The surface that this minibinder covered on its target, a DUF218 domain-containing protein from the Parcubacteria group, was a largely hydrophobic patch formed by two helical segments and the short loop between them. All structures here were models, and the binding outcomes were predicted from them, not measured.

Target sequence: MKATTGVGIVAFAFGAPETILPNQRIARIAAKKARELNCRVYTQLDIRVEEGIPMEYTEEEPGNPPSTLRIARGAVQWAKRHRLTKLWVVAAKPHLWRAVRDVERAGREVGAQIEIRACKEIEQYPGDSWFCPDSVQDRVRSRGEWNKRENILKFMPFFVYKRLAG

Starting binder sequence: SEKEELLAKLAASPSLKAIFDEFLGRALKFYSEHPGANPDVAGWDDEQLYELALKQAYLMLPVFEAAAKEMDQ

Folding the sequences together gives this model.
Amino acid sequence: MKATTGVGIVAFAFGAPETILPNQRIARIAAKKARELNCRVYTQLDIRVEEGIPMEYTEEEPGNPPSTLRIARGAVQWAKRHRLTKLWVVAAKPHLWRAVRDVERAGREVGAQIEIRACKEIEQYPGDSWFCPDSVQDRVRSRGEWNKRENILKFMPFFVYKRLAG
Amino acid sequence: SEKEELLAKLAASPSLKAIFDEFLGRALKFYSEHPGANPDVAGWDDEQLYELALKQAYLMLPVFEAAAKEMDQ
């Protein structure tokens, strides 16, 4: 079975473990998009996509997930290995902008010609519905906790950001 | 004072000033384009948002200082 030529999906977890609602939602959206496009998925360990979809996982230790930028860099290397020219990014709505930005910047770091698009199916869920009090990561438990750090990371010049995130 | 110390640091380091000013500019641009991005500050005017952005930049000053030193190496 041939995948759609040159397209892939990159999915980012929003908290831990894999069983929390935001991660299940991300997994379902990524799986649906992968089936529609007949393409591969690159993602984190906390995203369990259904069997039958070609998958690669970021290099990580359980309980120690990589930063958004490290995932983005791995995704670009994966895309280069598979000769992908377009990536759809699946991430929780509050995280989506920075996930897309980091994948775009990771592509620029290595001179890759890869079109990056946010997966619009994320928009079917209200932004506040992505926060999960049961996450082991406290930053994603509420909008207030998320915004404390996110509104600083968004304003960082990228060369400063990569010293923190890289 | 803290303000006088900050201004002296910015005057003494063009790299630090550039980082500080870029952070502040990005924060102000974001708040002007996304007025509901922080519901805890809903209804704040531009001066209040400027003070928030300045507080955030000041909080990150040690990180900016480290980055500026590396730029100057």
């Amino acid at each position: 079975m041939k995948a759609t030529t040159g397209v892939g999906i990159v999915a980012f977890a929003f908290g831990a473990p894999e069983t929390i609602l935001p991660n299940q939602r991300i997994a379902r959206i990524a799986a649906k998009k992968a089936r529609e496009l007949n393409c591969r998925v690159y993602t984190q360990l906390d995203i369990r996509v259904e069997e039958g979809i070609p998958m690669e996982y970021t290099e990580e230790e359980p309980g120690n997930p990589p930063s958004t930028l490290r995932i983005a860099r791995g995704a670009v290397q994966w895309a280069k290995r598979h000769r992908l020219t377009k990536l759809w990014v699946v991430a929780a709505k509050p995280h989506l902008w920075r996930a897309v930005r980091d994948v775009e910047r990771a592509g620029r770091e290595v001179g890759a010609q890869i079109e990056i698009r946010a997966c619009k199916e994320i928009e079917q869920y209200p932004g506040d519905s992505w926060f999960c009090p049961d996450s082991v990561q406290d930053r994603v438990r509420s909008r207030g906790e998320w915004n404390k750090r996110e509104n600083i990371l968004k304003f960082m010049p990228f060369f400063v950001y990569k010293r923190l995130a890289g | 004072s803290e303000k006088e110390e900050l201004l002296a640091k910015l005057a003494a380091s063009p790299s630090l000033k550039a980082i500080f000013d870029e952070f502040l500019g990005r924060a102000l641009k974001f708040y002007s384009e996304h007025p509901g991005a922080n519901p805890d500050v809903a209804g704040w005017d531009d001066e209040q948002l400027y003070e928030l952005a300045l507080k955030q930049a000041y909080l990150m000053l040690p990180v900016f200082e480290a980055a500026a030193k590396e730029m100057d190496q």

From the binder's second helix, Phe23, Arg26, Ala27, Phe30 and Tyr31 surrounded target Phe155, while Ile19 and Glu22 lay against target Pro157, Phe159 and Val160. The third helix ran from target Ile152 to Leu164. Each step made one substitution in the parent, meaning the best design up to that point.

## Step 1: Ala37 to Tyr

The Ala37 to Tyr variant was predicted to bind about as well as its parent. In a binder loop, alanine had only grazed target Asn147. Tyrosine reached a hydrogen bond with target Lys154, and binder Ile19 picked up target Pro157, but neither brought an evident benefit. Alanine stayed.

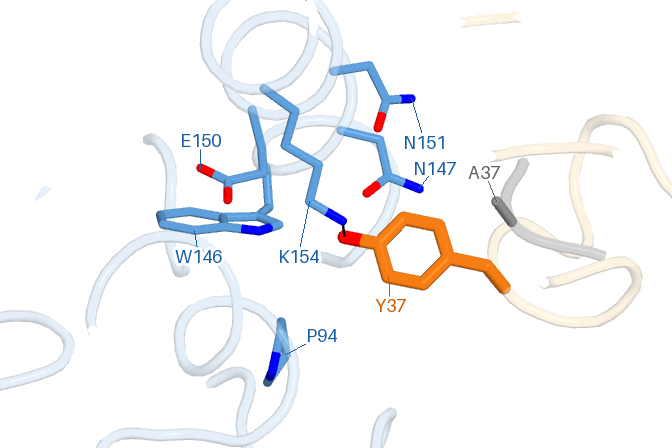
Ala37 to Tyr near target Asn147 and Lys154, with the old side chain gray, the new one orange and target residues blue. Throughout, dashed lines are the polar contacts of just the one model drawn; a bond that most other predictions lack is treated as absent in the text.

## Step 2: Ile19 to Asn

For Ile19 to Asn, expected binding was far weaker than the parent's. Isoleucine had rested on target Phe159 and Val160, and the variant could not be placed reliably. A polar amide probably suited this oily surface poorly, and isoleucine was kept.

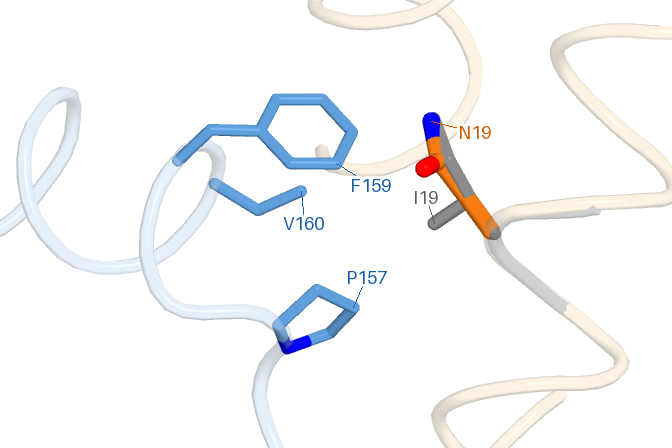
Ile19 to Asn, overlaid on the parent's pose, with target Pro157, Phe159 and Val160.

## Step 3: Pro39 to Glu

Computed binding was essentially unaltered by Pro39 to Glu. The loop proline had brushed target Arg143. Glutamate might have paired with that arginine, but instead lay near the like charge of target Asp128. Proline remained.

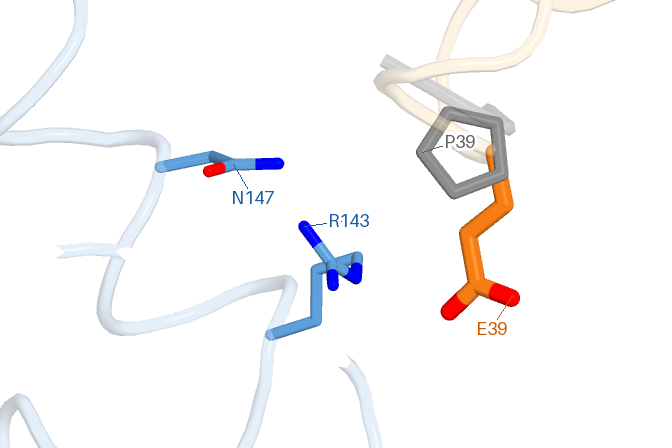
Pro39 to Glu beside target Arg143 and Asn147.

## Step 4: Val63 to Ile

Val63 to Ile was predicted to leave the binder just as able to bind. Both side chains met target Leu164 from the third helix, so the extra carbon apparently added little. The parent was unchanged.

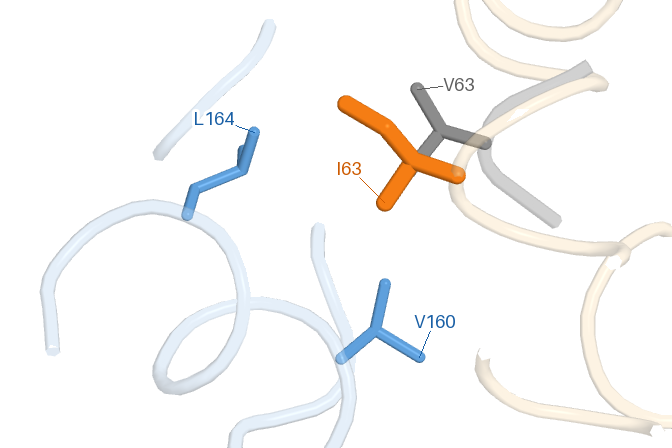
Val63 to Ile with target Val160 and Leu164.

## Step 5: Gln56 to Asn

With Gln56 to Asn, binding was expected to be stronger than the parent's. Glutamine, in the third helix, had skimmed target Asn151, Ile152 and Phe155, whereas asparagine settled against Ile152. Binder Met60 also gained target Leu164, although binder Arg26 lost its hydrogen bond to the target Met156 backbone. The shorter amide may have let the helix seat better, and this variant became the parent.

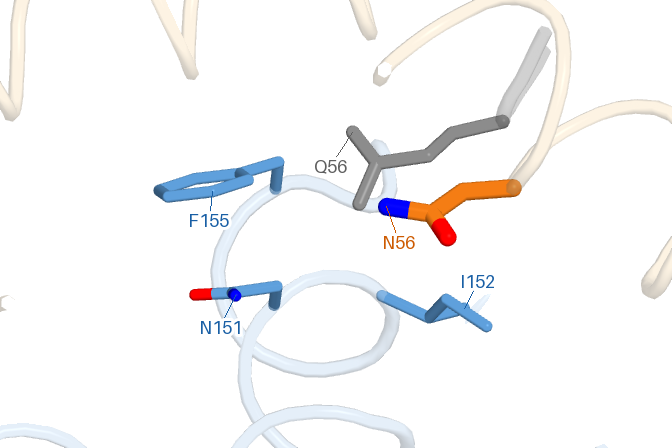
Gln56 to Asn facing target Asn151, Ile152 and Phe155.

## Step 6: Phe23 to Trp

The calculation for Phe23 to Trp gave weaker binding. Tryptophan kept phenylalanine's contacts with target Ile152, Phe155 and Met156 and added a hydrogen bond to the Ile152 backbone, but binder Met60 lost touch with Met156. The larger ring may have disturbed the neighboring packing. Phenylalanine was retained.

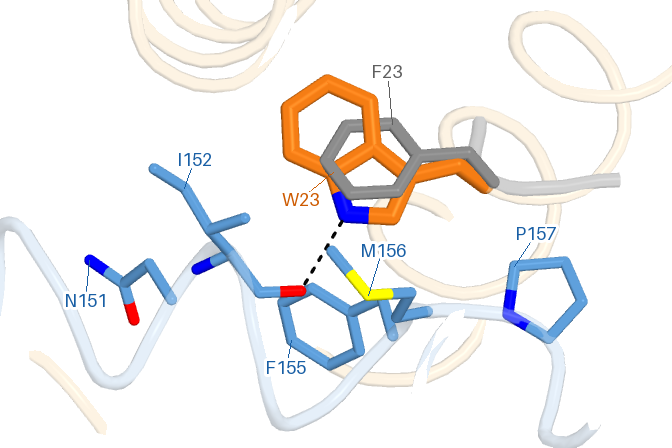
Phe23 to Trp among target Ile152, Phe155 and Met156.

## Step 7: Arg26 to Leu

The Arg26 to Leu variant was predicted to be far less able to bind. Arginine had lain against target Phe155, close to the like charge of target Arg105. Leucine removed that potential repulsion, yet yielded no dependable complex and was dropped. This position may need a polar group.

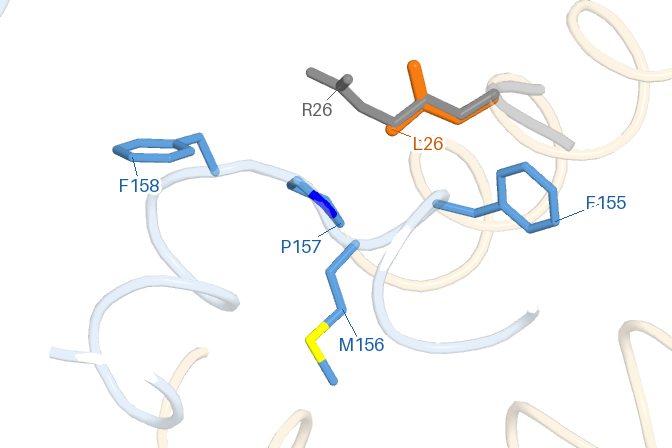
Arg26 to Leu, overlaid on the parent's pose, near target Phe155 and Met156.

## Step 8: Tyr31 to Leu

For Tyr31 to Leu, expected binding fell far below the parent's. Tyrosine had hydrogen-bonded to target Asn151 and leaned on Phe155; with leucine, the binder's placement became uncertain. A purely aliphatic side chain seemed ill suited to this partly polar site, and tyrosine stayed.

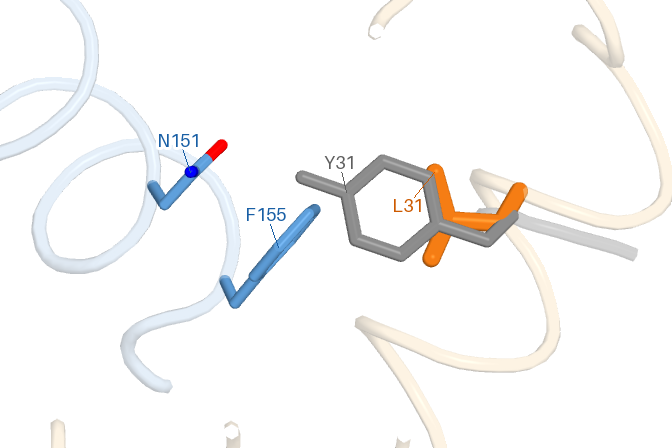
Tyr31 to Leu beside target Asn151 and Phe155.

## Step 9: Ala27 to Lys

Tighter binding was computed for Ala27 to Lys. Lysine preserved alanine's contact with target Phe155 and added a hydrogen bond to the target Asn151 backbone, while binder Arg26 regained its bond to the Met156 backbone. A long hydrocarbon stem tipped with an amine plausibly served both ring and backbone. The substitution was carried forward.

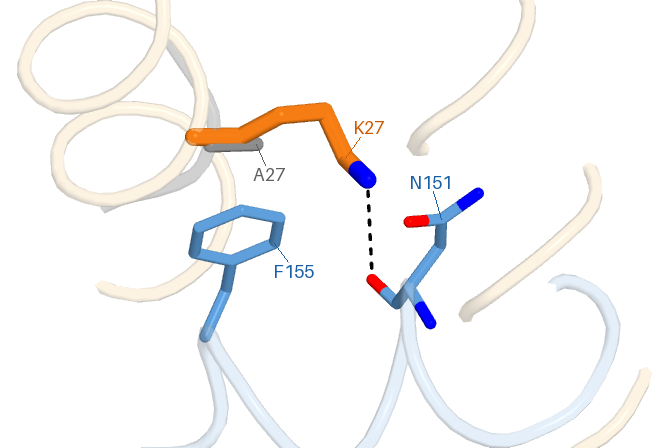
Ala27 to Lys with target Asn151 and Phe155.

## Step 10: Glu22 to Arg

Glu22 to Arg was predicted to leave the binder much less able to bind. Glutamate had rested on target Pro157, and no trustworthy arrangement emerged with arginine. That contact alone did not explain so large a loss, though the charge reversal may have contributed. Glutamate was kept.

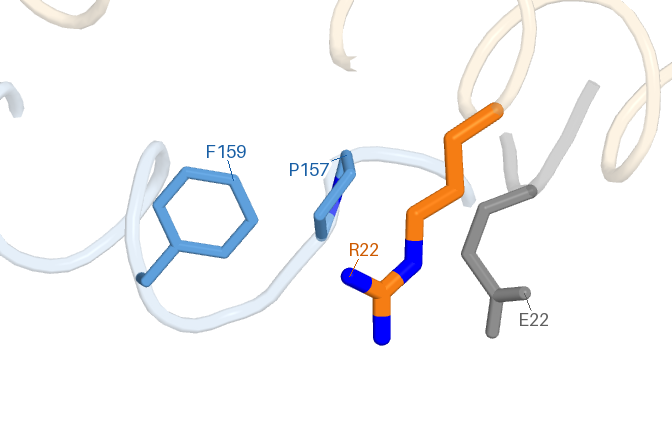
Glu22 to Arg near target Pro157 and Phe159.

## Step 11: Tyr31 to Lys

For Tyr31 to Lys, binding was expected to be on par with the parent's. Lysine formed no lasting replacement for tyrosine's contacts with target Asn151 and Phe155. Binder Phe30 also lost target Lys154, and binder Pro39 lost target Arg143. The contacts did not explain this tolerance, but the contrast with leucine suggested that a polar tip mattered more than a ring. The parent stood.

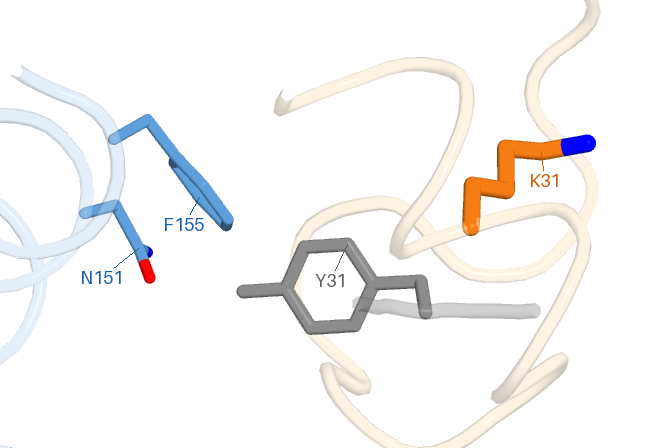
Tyr31 to Lys alongside target Asn151 and Phe155.

## Step 12: Asn38 to Asp

Asn38 to Asp left computed binding about the same. Aspartate kept this loop position's hydrogen bond to target Asn147, added another to Asn151 and formed a salt bridge with Arg143. The cost of stripping water from a charge may have offset these gains, and the substitution was not adopted.

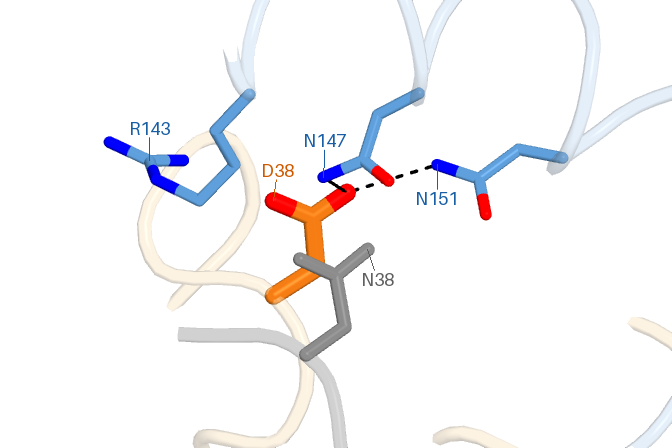
Asn38 to Asp with target Arg143, Asn147 and Asn151.

## Step 13: Lys27 to Asp

The Lys27 to Asp variant was predicted to bind far less well. Lysine had engaged target Phe155 and the Asn151 backbone; aspartate gave no credible docking. Since alanine had been tolerated here, the likelier problem was a short, negative side chain near an aromatic ring and backbone carbonyls. Lysine remained.

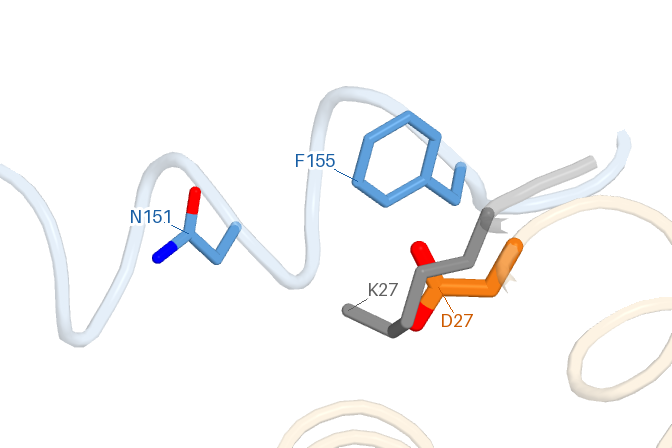
Lys27 to Asp, overlaid on the parent's pose, beside target Asn151 and Phe155.

## Step 14: Arg26 to Asn

With Arg26 to Asn, expected binding was stronger than the parent's. Arginine had touched target Phe155 and Met156 and bonded to the latter's backbone. Asparagine instead both packed against Phe155 and hydrogen-bonded to its backbone, while binder Ile19 gained target Pro157. The compact amide probably allowed a closer fit while supplying the polarity that leucine lacked. This variant became the parent.

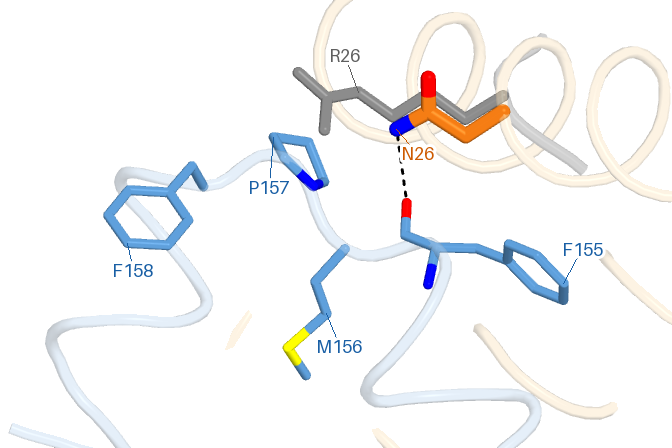
Arg26 to Asn near target Phe155, Met156 and Pro157.

## Step 15: Ile19 to His

Much weaker binding was computed for Ile19 to His. Isoleucine now spanned target Pro157, Phe159 and Val160, whereas the histidine variant found no well-defined position. As with asparagine, polarity appeared unwelcome on this patch, and isoleucine stayed.

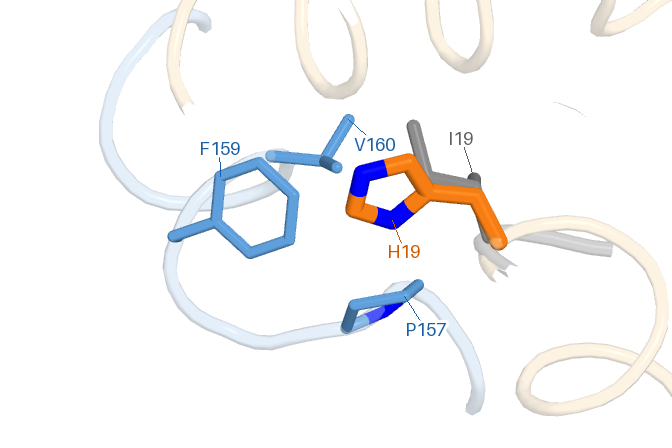
Ile19 to His, overlaid on the parent's pose, with target Pro157, Phe159 and Val160.

## Step 16: Tyr31 to Ile

Tyr31 to Ile was predicted to leave the binder less able to bind. Isoleucine held neither target Asn151 nor Phe155. Binder Asn38 gained a hydrogen bond to Asn151, but binder Ile19 and Pro39 lost target Pro157 and Arg143, respectively. Like leucine, isoleucine may have suffered for lacking a polar tip, and it was set aside.

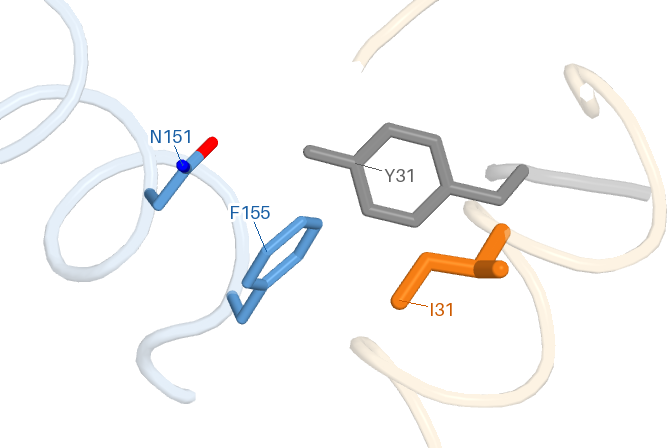
Tyr31 to Ile near target Asn151 and Phe155.

## Step 17: Glu70 to Ser

For Glu70 to Ser, expected binding roughly matched the parent's. Glutamate's salt bridge with target Arg163 gave way to a glancing contact, suggesting that this ion pair at the end of the third helix contributed little. The parent was retained.

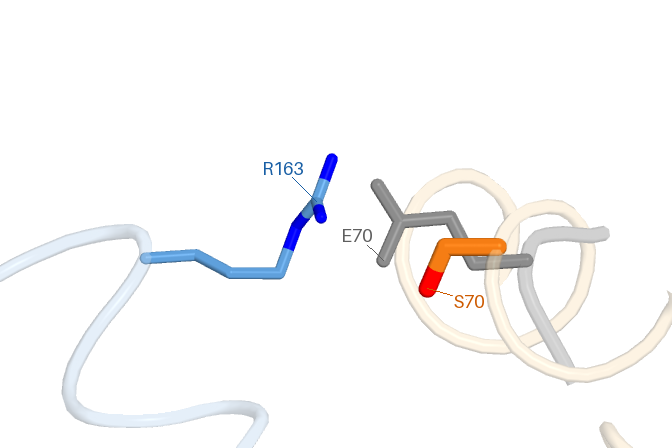
Glu70 to Ser opposite target Arg163.

## The resulting design

The best design combined Gln56 to Asn, Ala27 to Lys and Arg26 to Asn. It was predicted to bind far better than the starting binder, through a confidently modelled interface.

Final binder sequence: SEKEELLAKLAASPSLKAIFDEFLGNKLKFYSEHPGANPDVAGWDDEQLYELALKNAYLMLPVFEAAAKEMDQ

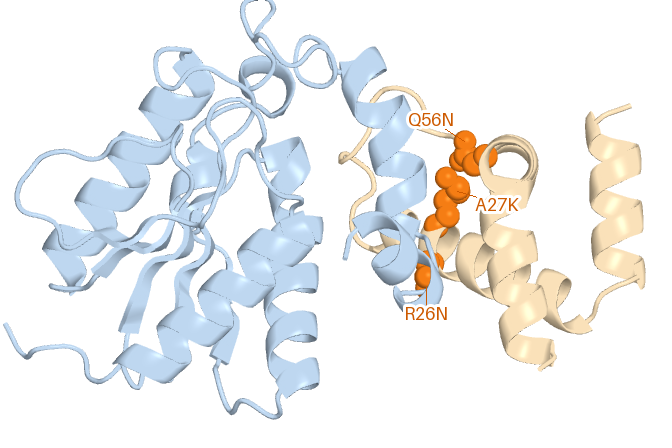
The whole final complex, with the target pale blue, the binder pale orange and side chains that differ from the start as orange spheres.

## What the target asked of a binder

The predictions favored a hydrophobic center. Binder Ile19 covered target Pro157, Phe159 and Val160, while Phe23 and Phe30 flanked target Phe155. Binder Met60, Phe64, Ala67 and Met71 extended the packing, although they, like Phe30, were never varied.

Around that center, the models preferred binder side chains that combined packing with a polar end: asparagine at 26 and 56, lysine at 27 and tyrosine at 31, where lysine was also tolerated. Lys27 still touched target Phe155 in the final model but lacked its earlier backbone bond, so that bond's importance remained uncertain.

The predictions argued against polar residues at binder position 19, arginine at 22, tryptophan at 23, leucine at 26, aspartate at 27 and purely aliphatic residues at 31. Adding polar bonds from the loop or removing the salt bridge at 70 made little difference to predicted binding.